# Designing a minibinder for beta-1,4-galactosyltransferase 7

A binder that lies against a beta strand has two chemical tasks: it must replace the hydrogen bonds that the backbone would make with water, and it must fit its side chains among those of its partner. This site on beta-1,4-galactosyltransferase 7 poses both, amid neighbouring helices and loops. All structures and binding outcomes here are computed predictions, not measurements.

Target sequence: SSWSENWQPQPVRPGAASGGRGDDVPGARTSLSWPLGRFNRASLINVGFLESGNDTDYVAMHDVDLLPLNEQLDYGFPEAGPFHVASPELHPLYHYKTYVGGILLLTKQHYEMCNGMSNRFWGWGREDDEFYRRIKGAGLQLFRPSGITTGYKTFHHLQDPAWRKRDQKRIAAQKQEQFKVDRDGGLNNVRYRIESRTALSVGGAPCTVLNILLDCDTSQTPWCTFG

Starting binder: MKRRAVFILAQNLDGYEDERFPLPPPLEITEDEVTVLTARPVRDADGRLRLIAYVTRINRAGGPSLTITRYEVDLPDR

Each trial mutates the reference, meaning the best binder so far, beginning with this six-stranded design. Mutations carry forward only when they produce a new reference.

## The binder's strands and tail

Problem 1. What happens to binding if we go with Y71L?

Solution. Predicted binding is roughly unchanged. On strand 6, tyrosine rests against target V202 and G203. Leucine keeps only V202, suggesting that the ring is dispensable.

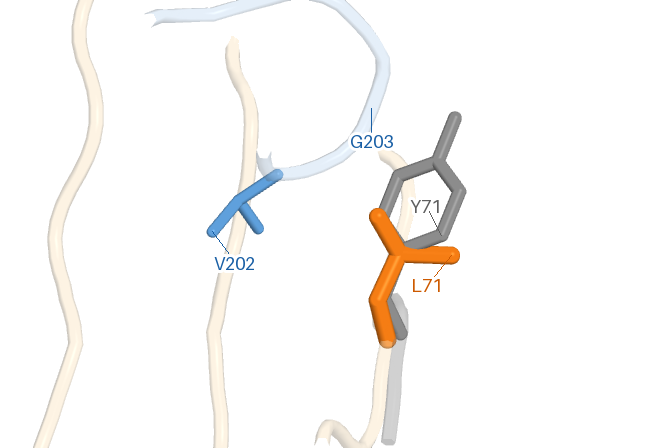
Y71L beside target V202 and G203, with the old side chain gray, the new one orange and target residues blue. Each close-up shows one of several predicted models, with close polar atoms joined by dashes; some don't hold up in repeat predictions, and the text doesn't count them.

Problem 2. How does binding shift, if at all, with R20S/R78Q?

Solution. It shows no clear predicted shift. On strand 2, serine only grazes target N211. The terminal glutamine gains hydrogen bonds to target S196 and T198, without evident net benefit.

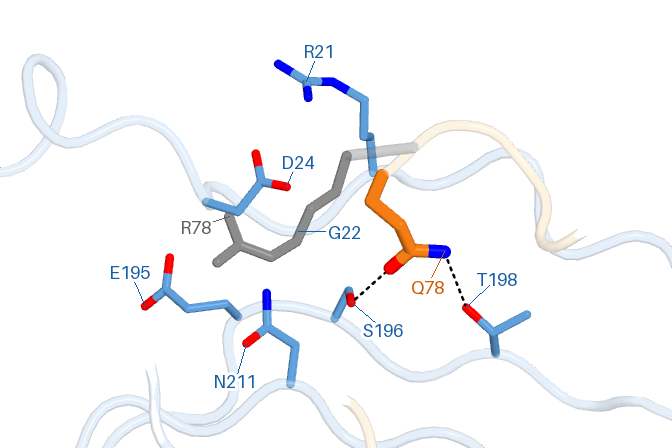
R78Q with nearby target residues, including E195, S196 and T198.

Problem 3. What happens to binding in the Q11V variant?

Solution. It is predicted to go up, and Q11V joins the reference. Both side chains meet target V64 from strand 1. Valine is nonpolar and favors strands, so it may suit that neighbour better.

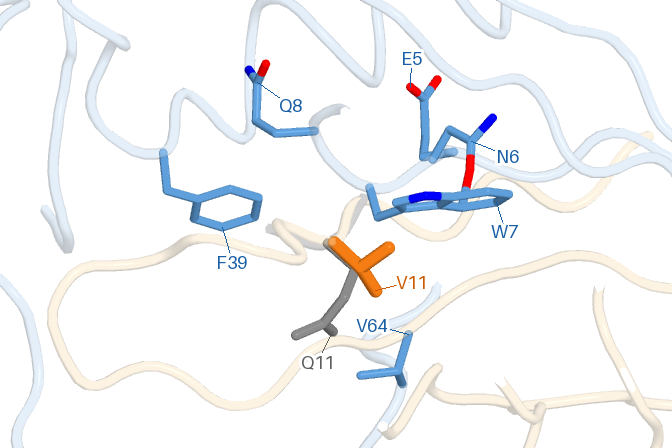
Q11V with target residues including F39 and V64.

Problem 4. What does P24L do to binding?

Solution. Predicted binding improves, and P24L is kept. Proline brushes target C207 and T208, while leucine brushes target G48, T208 and L210. These light contacts explain little, but restoring the backbone NH that proline lacks may help strand 2.

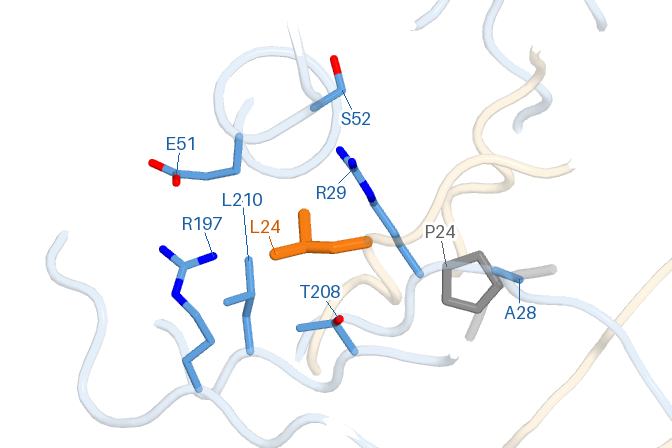
P24L, with the old binder overlaid on the new pose, near target T208 and L210.

Problem 5. Can you tell how binding shifts with R20N?

Solution. In the prediction, it hardly moves. Arginine touches target S31, whereas asparagine meets target L44 and pairs its backbone with target I212. Added contacts need not mean a better design.

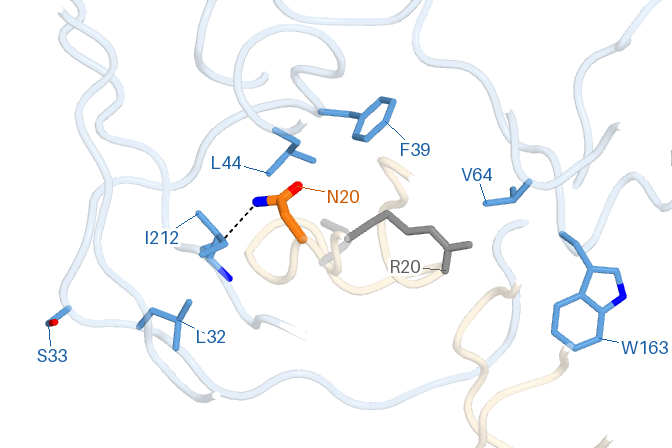
R20N with target residues including F39, L44 and I212.

Problem 6. What becomes of binding in the T35A variant?

Solution. It is predicted to fall sharply. Neither residue holds a steady target contact, so the contacts do not explain the loss. Threonine's preference for sheets may support strand 4.

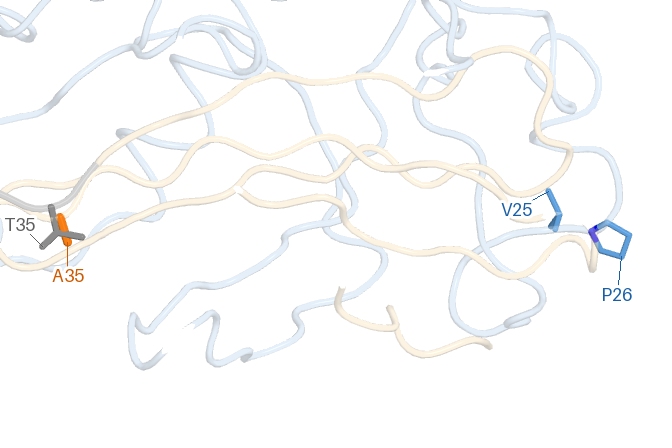
T35A with target V25 and P26.

## Around the first strand

Problem 7. What happens to binding if we choose A5M/R70W?

Solution. Predicted binding gets weaker. Methionine keeps target Y58 and adds A60. On strand 6, however, tryptophan loses arginine's backbone pairing with target E5 and its packing against E5 and W7. That loss may be responsible, though neither mutation is tested alone.

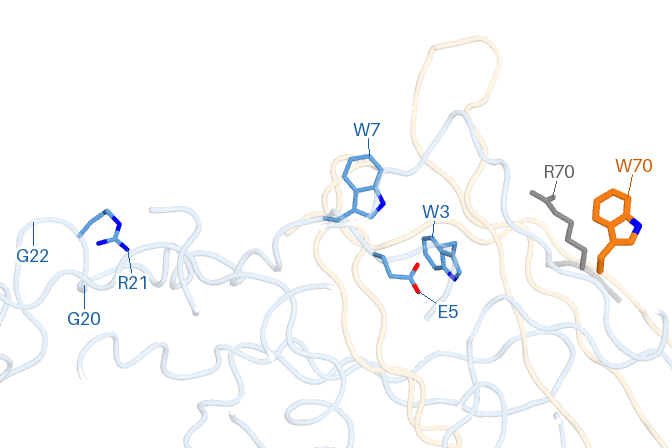
R70W with target residues including W3, E5 and W7.

Problem 8. Does binding shift with L9F?

Solution. The prediction shifts downward. Leucine touches target V64, and phenylalanine reaches H62 as well. The binder also moves, so the rigid ring may fit only at a cost elsewhere.

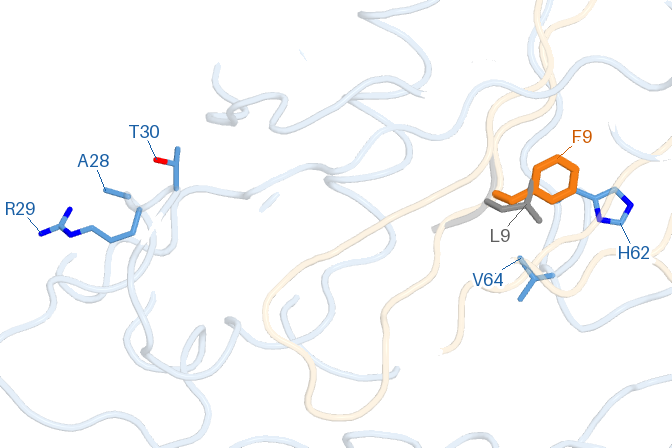
L9F with target residues including H62 and V64.

Problem 9. What happens to binding in the V6D variant?

Solution. It is expected to go down. Valine nestles against target S52, T56 and V59, with backbone hydrogen bonds to Y58 and A60. Aspartate retains only target T56, and the binder adopts a different pose. Repulsion from nearby target D55 is a plausible cause.

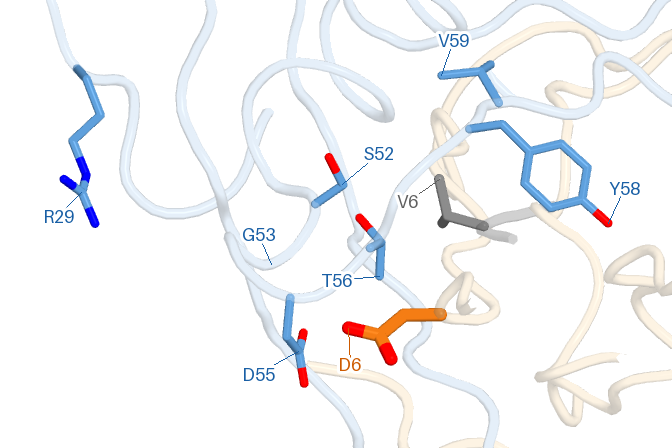
V6D with target residues including S52, D55, T56 and V59.

Problem 10. What if we go with V6L/P22A?

Solution. Predicted binding improves, and both mutations enter the reference. Leucine preserves valine's contacts. On strand 2, alanine forms a backbone hydrogen bond with target L210, which proline only skims, and binder R20 now pairs with target I212. Better strand pairing may explain the gain, but the mutations' effects cannot be separated.

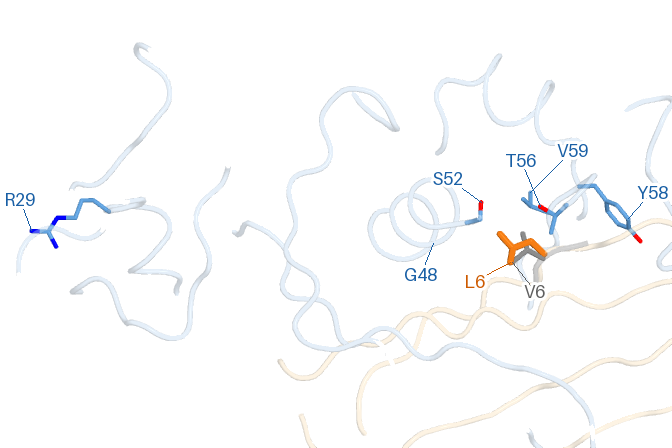
V6L with target residues including S52, T56 and V59.

## Beside the target's V202 and A205

Problem 11. How does binding shift, if at all, with L27I?

Solution. Computed binding shifts downward. On strand 3, leucine lightly touches target A205 and P206, and isoleucine only A205. So small a contact change leaves the cause uncertain.

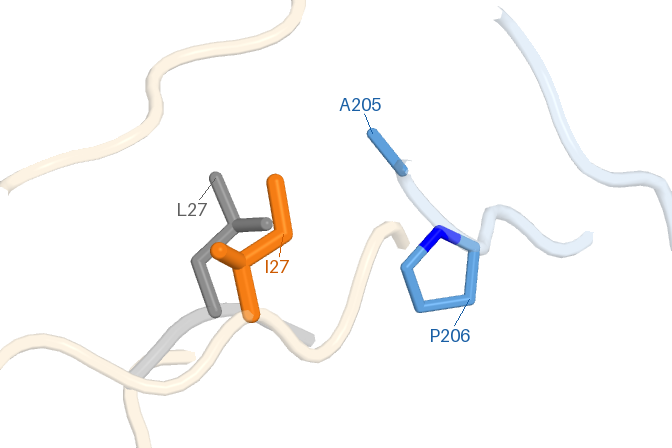
L27I beside target A205 and P206.

Problem 12. Where does binding go in the L37V variant?

Solution. It is predicted to stay put, so the reference keeps leucine. The shorter strand 4 side chain trades packing against target V202 for a glancing contact with A205, apparently at little cost.

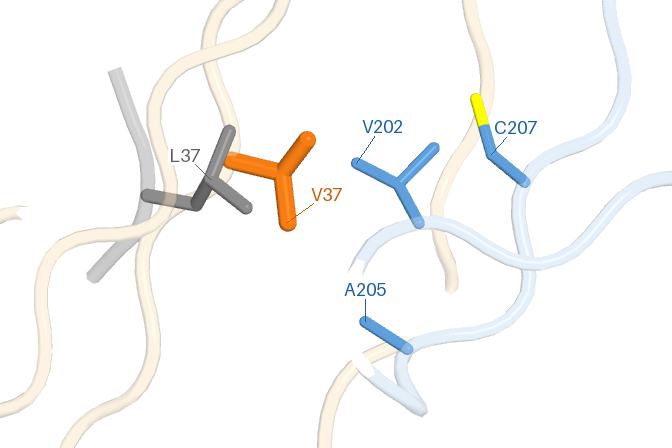
L37V with target V202, A205 and C207.

## Across the strands and loops

Problem 13. What happens to binding with I8V/F21I/L66N?

Solution. Predicted binding gets much weaker. Binder I8 fits among target I45, G48, F49 and V59. Valine keeps the backbone bonds but, of these neighbours, reaches only I45. F21I loses target V209, and L66N exchanges packing along target L69, N70 and E71 for a hydrogen bond to the L69 backbone. Each sheds packing, so any could contribute.

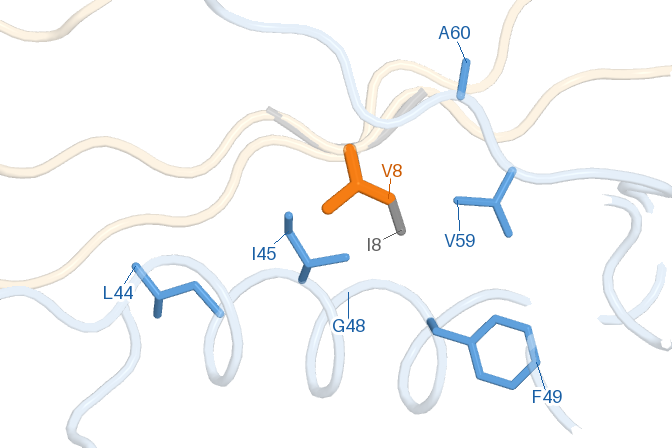
I8V with target residues including I45, G48, F49 and V59.

Problem 14. Can you say how binding shifts with F7L/D14K?

Solution. It shifts downward in the prediction. On strand 1, leucine keeps target A60 and H62 but loses Y75. In the following loop, lysine swaps aspartate's hydrogen bond to the target R164 backbone for one to A162, and leans on target W163. The lost aromatic contact may matter, although either mutation could be responsible.

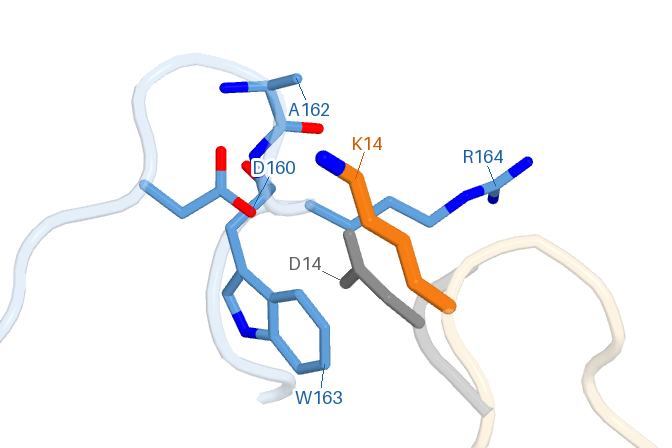
D14K, with the old binder overlaid on the new pose, near target A162, W163 and R164.

Problem 15. What happens to binding in the D14Y/F21I/P64Y variant?

Solution. It is predicted to drop steeply. Binder Y14 lies against target W163 but loses the bond to R164, while binder Y64, in another loop, adds target Q72 to E71. F21I reduces packing against target V209 and N211 to faint contact. Its presence in trial 13 too makes it a suspect, without isolating it.

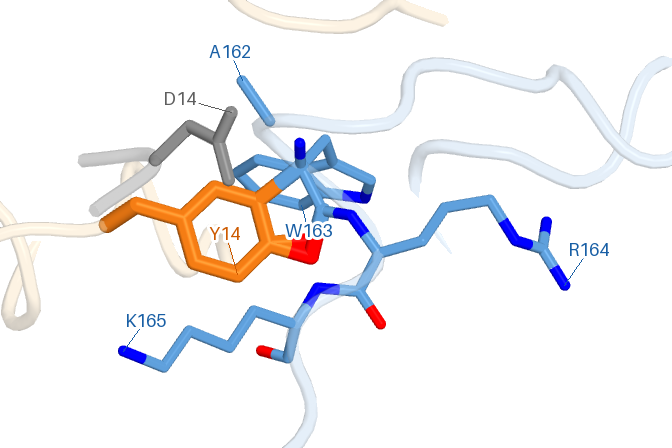
D14Y with target A162, W163, R164 and K165.

Problem 16. What does E17R/L27F/L37D do to binding?

Solution. Modelled binding weakens. The loop arginine loses glutamate's contact with target F226, phenylalanine settles against target A205, and aspartate scarcely reaches target V202. Since L37V gives up that packing harmlessly, any harm from L37D may come from placing charge beside a nonpolar surface.

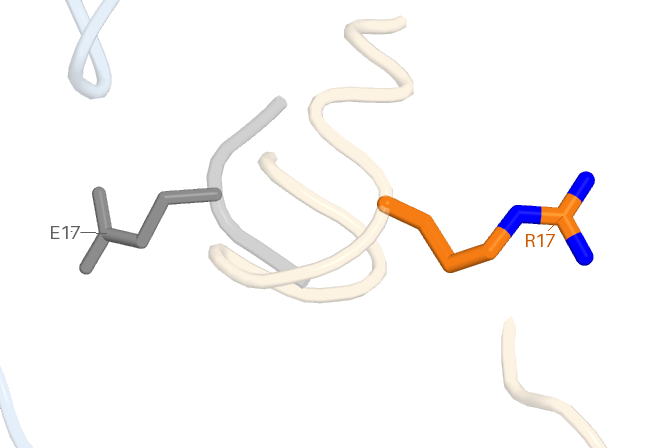
E17R, with the old binder overlaid on the new pose and no target residue near enough to draw.

Problem 17. How does binding shift, if at all, with R20Q/V34Y/P41V?

Solution. Predicted binding shifts upward, and all three are kept. Glutamine retains arginine's contacts with target L44 and I212, adds F39, and hydrogen-bonds to the target backbone at R38 and N40 instead of G37. On strand 4, tyrosine keeps target Y75 and adds a hydrogen bond to the L73 backbone. Binder position 41 has no steady contact before or after. The new bonds may help, but no single mutation can take the credit.

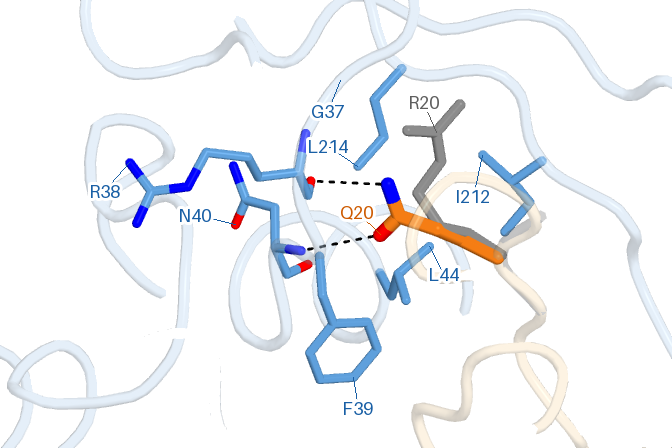
R20Q with target residues including R38, F39, N40, L44 and I212.

## The whole interface

The best design carries V6L/Q11V/R20Q/P22A/P24L/V34Y/P41V. It is predicted to bind far better than the starting binder, with a confidently modelled interface.

Final binder: MKRRALFILAVNLDGYEDEQFALLPPLEITEDEYTVLTARVVRDADGRLRLIAYVTRINRAGGPSLTITRYEVDLPDR

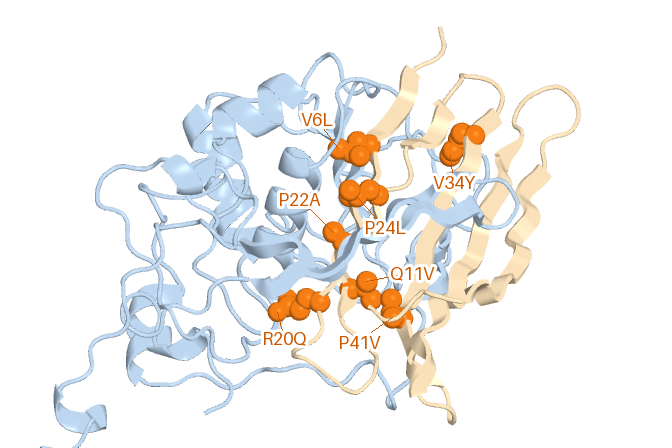
The final complex, with the target pale blue, the binder pale orange and side chains that differ from the start as orange spheres.

The predictions favor backbone pairing along two stretches: binder strand 1 with target D57 to H62, and strand 2 with target T208 to I212. Strand 1 does best with nonpolar side chains, namely valine or leucine at 6, phenylalanine at 7, isoleucine at 8, leucine at 9 and valine at 11. Strand 2 does best with glutamine at 20, phenylalanine at 21, and alanine and leucine replacing the prolines at 22 and 24. Tyrosine at binder position 34 offers both packing and a hydrogen bond. Several of these preferences rest only on combined mutations.

The predictions argue against negative charge at binder position 6, phenylalanine at 9 and isoleucine at 27, and less certainly against trimming binder F7, I8 or F21 or making L66 polar. They also strongly favor threonine over alanine at binder position 35, even though it makes no steady contact with the target.